Researcher: The surface this antibody Fv covers is mostly helical, a hydrophobic patch among charged residues with a strand alongside. It belongs to a HicB family antitoxin of a type II toxin-antitoxin system, from the Parcubacteria group.

The target is: MTKLKFTTKLPVSIFKEGEYFIAHTPALDISTSGDTYDEVRKRFREVVEIFFEETVRKGTLEEVLREFGWTRVRKQWMPPVVISHEPQEVRIAIPA

The starting design is: VH: QVQLQQSGPRLVRPSQTLSLTCAISGDSITNSFYYWSWIRQSPSRGLEWLGRTSKALGFTNDYAVSVKSRITVNPDTSRNQFTLQLNSVTPEDTALYYCARLSLSSKEYRYAFAYWGQGTLVTVSS VL: QSALTQPASVSGSPGQSITISCTGTSSDIGAYNYVSWYQQHPDKAPKVLLYEVSKRASGVSSRFSGSKSGNTASLTISGLQAEDQADYHCSSLTNNGDIVFGGGTKLTVL

This is the structural model for those sequences.
Amino acid sequence: MTKLKFTTKLPVSIFKEGEYFIAHTPALDISTSGDTYDEVRKRFREVVEIFFEETVRKGTLEEVLREFGWTRVRKQWMPPVVISHEPQEVRIAIPA
Amino acid sequence: QVQLQQSGPRLVRPSQTLSLTCAISGDSITNSFYYWSWIRQSPSRGLEWLGRTSKALGFTNDYAVSVKSRITVNPDTSRNQFTLQLNSVTPEDTALYYCARLSLSSKEYRYAFAYWGQGTLVTVSS
Amino acid sequence: QSALTQPASVSGSPGQSITISCTGTSSDIGAYNYVSWYQQHPDKAPKVLLYEVSKRASGVSSRFSGSKSGNTASLTISGLQAEDQADYHCSSLTNNGDIVFGGGTKLTVL
């Protein structure tokens, strides 16, 4: 199988949904789940590796990454830059 | 425990659209470790891979060349199911249709179909 | 026709060994080690026996073994038993990411 050709860091949000942990990255719009915090982190790494392996096999890597806003710098792919991650207060009117 | 349950009409007239549904329990159609596939079987052709939905990984769907112009596979995340639509059918499309899950994970039966639906025999006849 | 070539039928007696071949091309069996084998009894969906050429699925007897040489994969069943009478299908990953199947082999146990 193809060996890793570069290392990258992705923004990942990890949250609970019922009894499961969910990991999601907006950089690729990929999610996975796991029974524990440690498990979901391991599964997230694997699914990202699968994403790259499959897009290379299909010959679609550049097209898909550019669609997600990735850029190529000195033969390496760079994910979109995260500017901020912050909570927003919103006032919502809902019947009691 | 993963189960795939098929439904849909068993008799379709020539030139109409064959439409089948595969409902998933024990797993999620959004799970990025899997492709969700349609396969058919006939005495003359054996098992024939038709296509798969790849939306869980943000890919476009892949279809067999033999049916590419007539086939659509649609995921439905809200109902945890996926459908097969095959347009303009002829009697040569008469077959036993299966949905199946293909694993991409090295921790499972990689690139093998370990889970299959029960099968739906579809007859295309006047 | 099917992308992979299998014999239409094979027969053997209880206790014997039989081998079913699956021949493809350099674009499928010859390209990757992702060959799978399925057993199918009448009126049943296929059941995975082997994956990645020679790895057995959970619960599959060690009497089933697989191998590959060049563009040909083989399934060997040793110690043949009456319940082994079934159809057997091979599959392979291809260069363009599709999965292709063989035409199937009917195994008769005499």

Modeller: The structures and binding changes are all computed predictions, not measurements. Numbering runs sequentially along each chain rather than following an antibody scheme.

Researcher: What is the binding outcome of heavy-chain asparagine in place of Tyr35, glutamate in place of Phe59, asparagine in place of Lys107 and histidine in place of Tyr111?

Modeller: A predicted reduction. Both tyrosines hydrogen-bond to target Glu54, which Phe59 also lies against. Losing those bonds and adding an acid nearby may hurt, but the mutant's pose is uncertain.

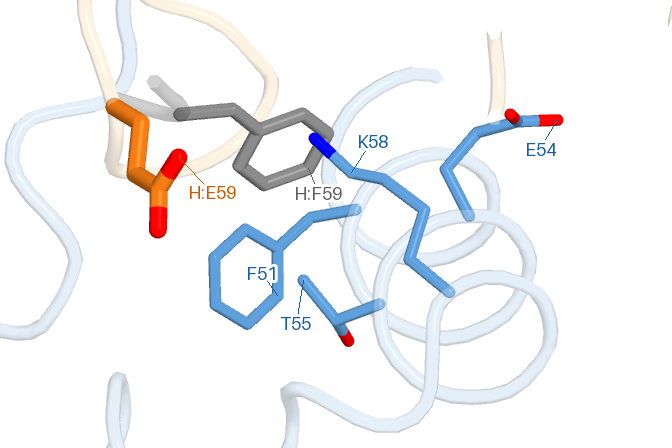
Glutamate in place of heavy-chain Phe59 near target Phe51, Glu54 and Thr55, with the old side chain gray, the new orange and the target's residues blue. The close-ups each come from a single predicted structure, whose polar contacts are dashed; the description keeps to bonds found in a majority of the models.

Researcher: Are heavy-chain isoleucine in place of Ser105, aspartate in place of Ser106 and lysine in place of Arg110, with light-chain threonine in place of Leu93, affinity-enhancing or affinity-reducing?

Modeller: Expected to be reducing. The serines hydrogen-bond to target Glu46, and Arg110 pairs with target Glu53. No reliable pose emerges, though aspartate plausibly suits this acidic area poorly.

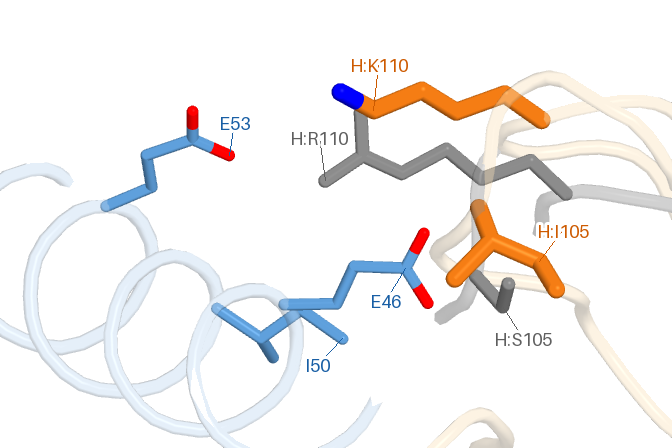
Heavy-chain isoleucine in place of Ser105 and lysine in place of Arg110, near target Glu46 and Glu53.

Researcher: Predict how phenylalanine in place of heavy-chain Leu57 affects complex formation.

Modeller: It is predicted to be disfavoured. Leucine only grazes target Phe51, and the ring cannot be placed reliably, so the contacts offer no explanation.

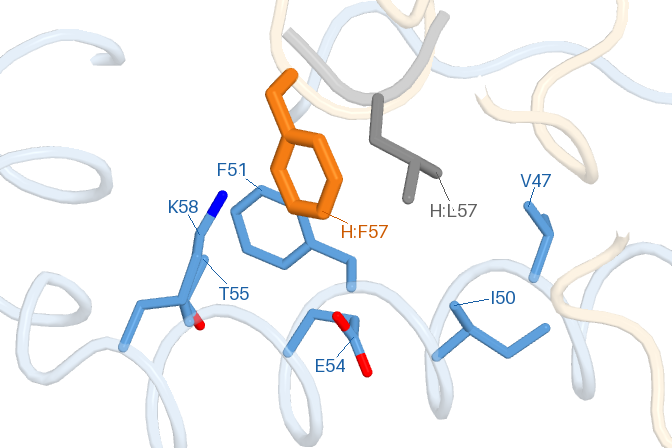
Phenylalanine in place of heavy-chain Leu57, near target Phe51.

Researcher: Is methionine in place of heavy-chain Phe59 enhancing, neutral or detrimental?

Modeller: Neutral, as modelled. The ring rests on target Phe51, Glu54 and Thr55, while methionine makes no lasting contact, suggesting that this packing is dispensable. Phe59 stays.

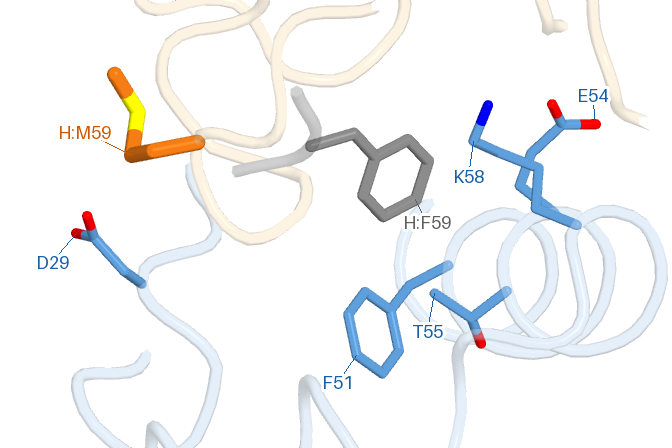
Methionine in place of heavy-chain Phe59, near target Phe51, Glu54 and Thr55.

Researcher: Do heavy-chain tryptophan in place of Asn31, tyrosine in place of Phe33 and leucine in place of Ser105, with light-chain tryptophan in place of Asn95, strengthen or weaken the complex?

Modeller: They are predicted to weaken it. Phe33 sits against target Arg43, Glu46, Val47 and Ile50, and leucine cannot reproduce serine's side-chain hydrogen bonding. With the new geometry unresolved, no single mutation takes the blame.

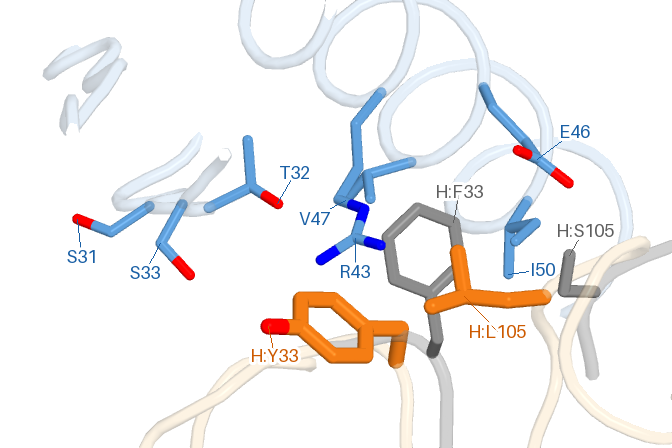
Heavy-chain tyrosine in place of Phe33 and leucine in place of Ser105, near target Glu46 and Val47.

Researcher: What comes of asparagine in place of heavy-chain Ser106?

Modeller: No meaningful shift in predicted binding. Both residues bond to target Glu46 through their backbone, which probably explains the tolerance. Serine stays.

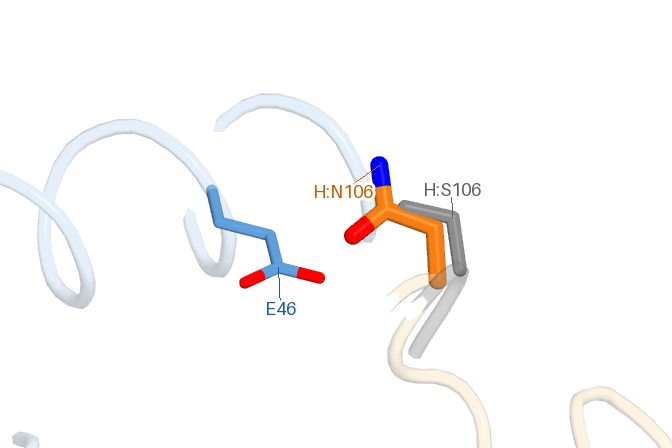
Asparagine in place of heavy-chain Ser106, near target Glu46.

Researcher: Would heavy-chain proline in place of Ser32, leucine in place of Phe33, tyrosine in place of Leu57 and arginine in place of Glu108 enhance or reduce affinity?

Modeller: They are expected to reduce it greatly. Ser32 and Phe33 both cover target Val47, so that packing may suffer, but the mutant has no dependable pose.

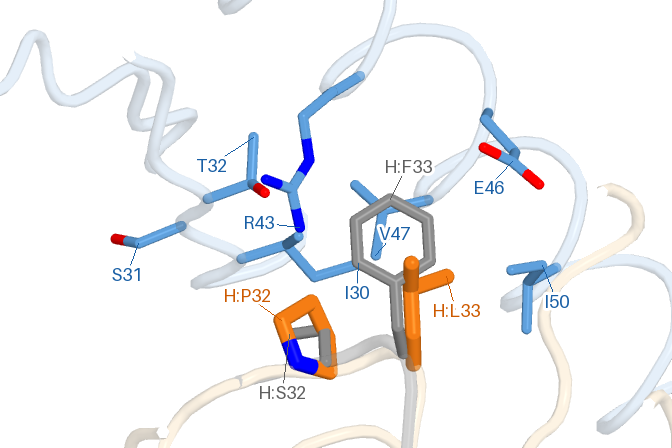
Heavy-chain proline in place of Ser32 and leucine in place of Phe33, overlaid on the earlier pose near target Val47.

Researcher: Predict the effect of isoleucine in place of heavy-chain Leu104.

Modeller: Complex formation is predicted to be disfavoured. This CDR-H3 leucine lies against target Ile50 and Glu54. Isoleucine's placement is unclear, but branching nearer the backbone may spoil the fit.

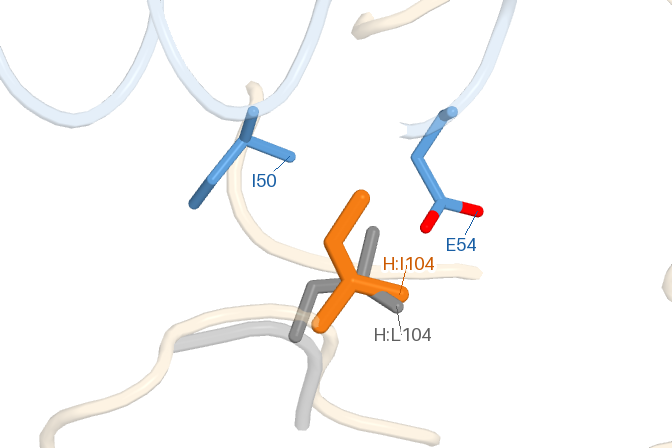
Isoleucine in place of heavy-chain Leu104, near target Ile50 and Glu54.

Researcher: Classify heavy-chain aspartate in place of Phe33, valine in place of Tyr35, tryptophan in place of Ser105 and asparagine in place of Arg110.

Modeller: Strongly detrimental to predicted affinity. No trustworthy pose results, perhaps because the ring over target Val47 goes along with polar partners for target Glu46, Glu53 and Glu54.

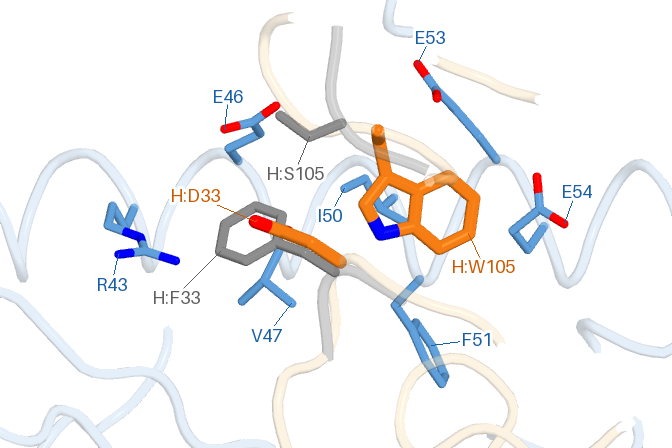
Heavy-chain aspartate in place of Phe33 and tryptophan in place of Ser105, overlaid on the earlier pose near target Glu46 and Ile50.

Researcher: Does proline in place of heavy-chain Ser32, alone, strengthen or weaken the complex?

Modeller: It strengthens the modelled complex, and this becomes the working design. Serine's hydrogen bond to the backbone of target Ser31 goes, but proline touches target Ile30 as well as Val47 and may stiffen CDR-H1. Target Lys58 also gains a salt bridge with light-chain Asp98 and is no longer near the like-charged heavy-chain Arg52.

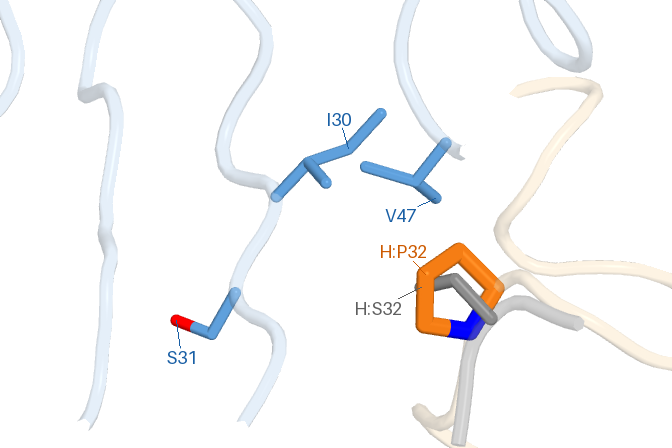
Proline in place of heavy-chain Ser32, near target Ile30, Ser31 and Val47.

Researcher: What is the outcome of asparagine in place of heavy-chain Lys55?

Modeller: A large reduction in predicted binding. Lysine forms a salt bridge with target Asp29 and bonds to its backbone. The shorter, neutral asparagine does neither, and bonds elsewhere to target Arg43 and Lys58 also go.

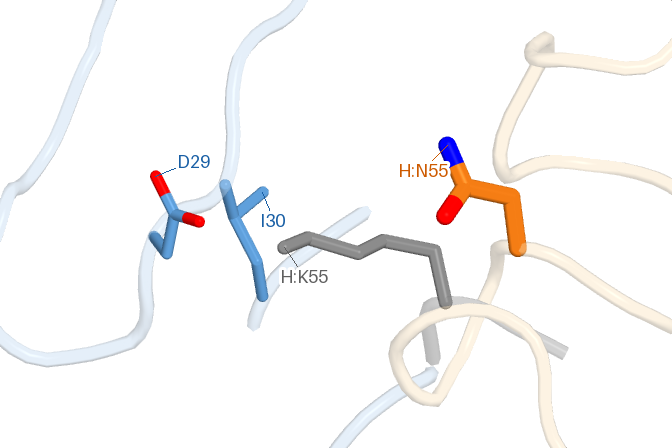
Asparagine in place of heavy-chain Lys55, near target Asp29.

Researcher: Is leucine in place of heavy-chain Ala56 affinity-enhancing or affinity-reducing?

Modeller: Expected to be enhancing, so it joins the working design. Alanine scarcely reaches target Phe51, whereas leucine meets Ile50, Phe51 and Glu54, probably filling space against the helix. Light-chain Leu93 also settles against target Arg57.

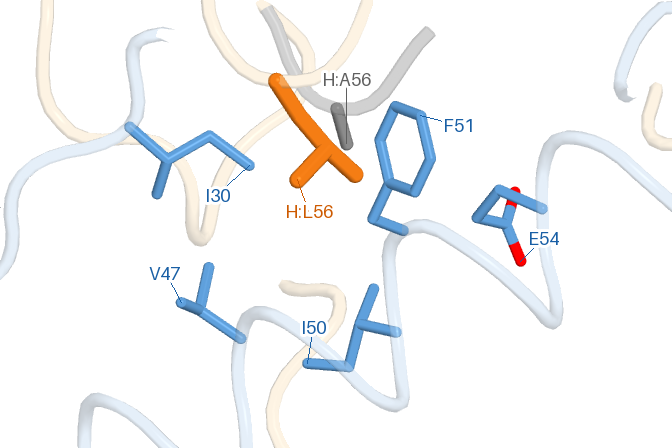
Leucine in place of heavy-chain Ala56, near target Ile50, Phe51 and Glu54.

Researcher: Predict the effect of tyrosine in place of heavy-chain Phe33, by itself.

Modeller: Complex formation is predicted to be disfavoured. Tyrosine keeps most of the packing and adds hydrogen bonds to target Thr32 and the Arg43 backbone. Those contacts don't explain the loss, though stripping water from the hydroxyl may cost more than they repay.

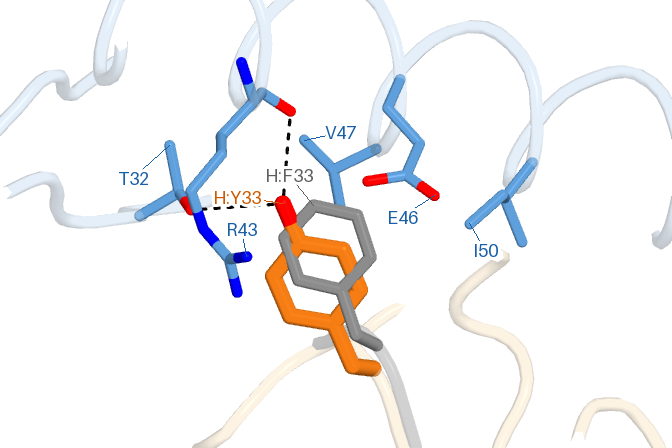
Tyrosine in place of heavy-chain Phe33, near target Thr32 and Arg43.

Researcher: Classify heavy-chain methionine in place of Phe33 and glutamine in place of Tyr111, with light-chain tyrosines in place of Leu93 and Asn95.

Modeller: Strongly detrimental, as computed. The mutations remove Phe33's ring, Tyr111's bonds to target Glu54 and Arg57, and the leucine against Arg57. What replaces those contacts is uncertain.

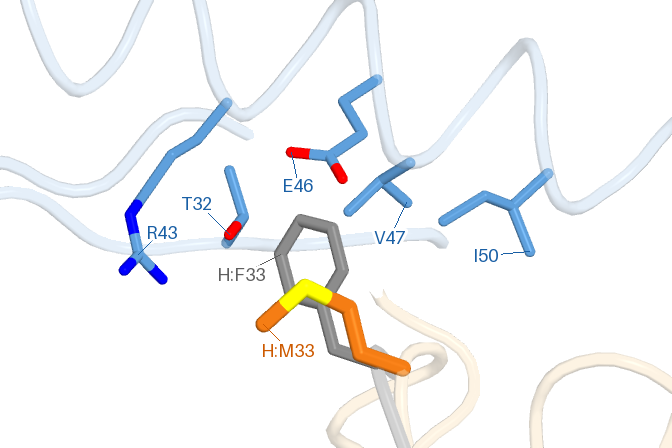
Methionine in place of heavy-chain Phe33, near target Val47 and Ile50.

Researcher: Does heavy-chain phenylalanine in place of Leu57, with light-chain glycine in place of Ala31, aspartate in place of Tyr32 and serine in place of Asn96, strengthen or weaken the complex?

Modeller: It is predicted to strengthen it, and all four are kept. Phe57 lies against target Phe51, Glu54 and Thr55, where leucine made little contact, and Asp32 turns a hydrogen bond with target Arg57 into a salt bridge. Asn96's bond to target Lys58 goes, as do heavy-chain Lys55's bonds to target Asp29. Since Phe57 alone fares worse in the starting design, its value may depend on the other mutations present.

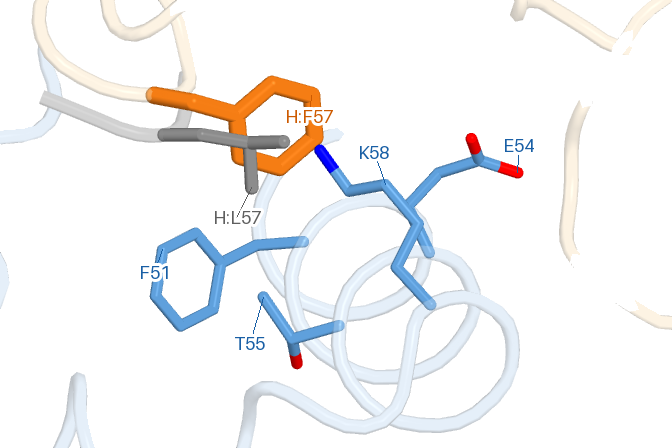
Phenylalanine in place of heavy-chain Leu57, near target Phe51, Glu54 and Thr55.

Researcher: What comes of heavy-chain serine in place of Pro32, phenylalanine in place of Tyr35 and alanine in place of Leu56, with light-chain aspartate in place of Ser96?

Modeller: A large reduction in predicted binding. The pose is unresolved, but undoing two helpful packing mutations and removing the hydroxyl that bonds to target Glu54 are plausible causes.

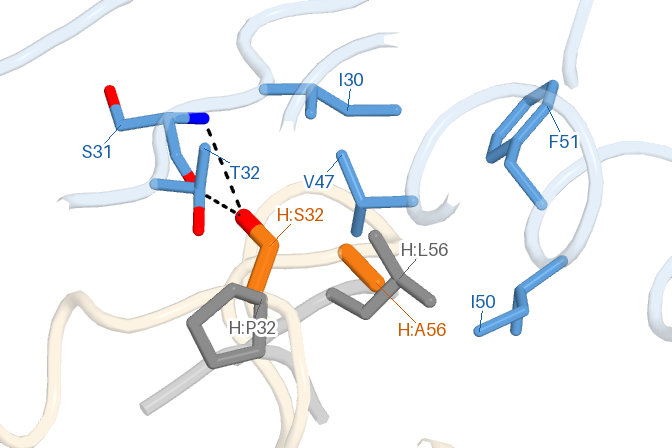
Heavy-chain serine in place of Pro32 and alanine in place of Leu56, near target Ile30, Val47 and Phe51.

Researcher: Which design is best overall?

Modeller: The one with heavy-chain Pro32, Leu56 and Phe57 and light-chain Gly31, Asp32 and Ser96, predicted to bind far better than the start: VH: QVQLQQSGPRLVRPSQTLSLTCAISGDSITNPFYYWSWIRQSPSRGLEWLGRTSKLFGFTNDYAVSVKSRITVNPDTSRNQFTLQLNSVTPEDTALYYCARLSLSSKEYRYAFAYWGQGTLVTVSS VL: QSALTQPASVSGSPGQSITISCTGTSSDIGGDNYVSWYQQHPDKAPKVLLYEVSKRASGVSSRFSGSKSGNTASLTISGLQAEDQADYHCSSLTNSGDIVFGGGTKLTVL

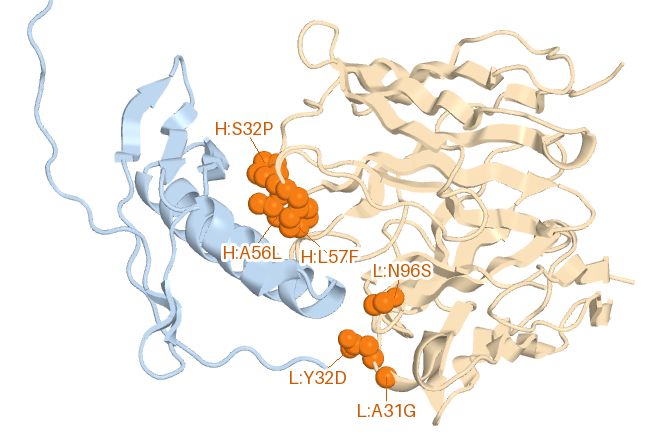
The final complex, with the target pale blue, the binder pale orange and side chains that differ from the start as orange spheres.

Researcher: What does this target want from a binder?

Modeller: The predictions favour nonpolar cover over target Ile30, Val47, Ile50 and Phe51, supplied by heavy-chain Pro32, Phe33, Leu56, Leu104 and, in this setting, Phe57. Around that they favour polar partners: heavy-chain Ser105 and the Ser106 backbone for target Glu46, heavy-chain Arg110 for target Glu53, and heavy-chain Tyr35 and Tyr111 for target Glu54. Light-chain Asp32 and heavy-chain Asp62 pair with target Arg57 and Lys58, although no single mutation isolates these polar bonds.

In the heavy chain, the predictions argue against adding a hydroxyl to Phe33, moving the branch of Leu104, removing Lys55 while it pairs with target Asp29, and replacing several main contact residues at once.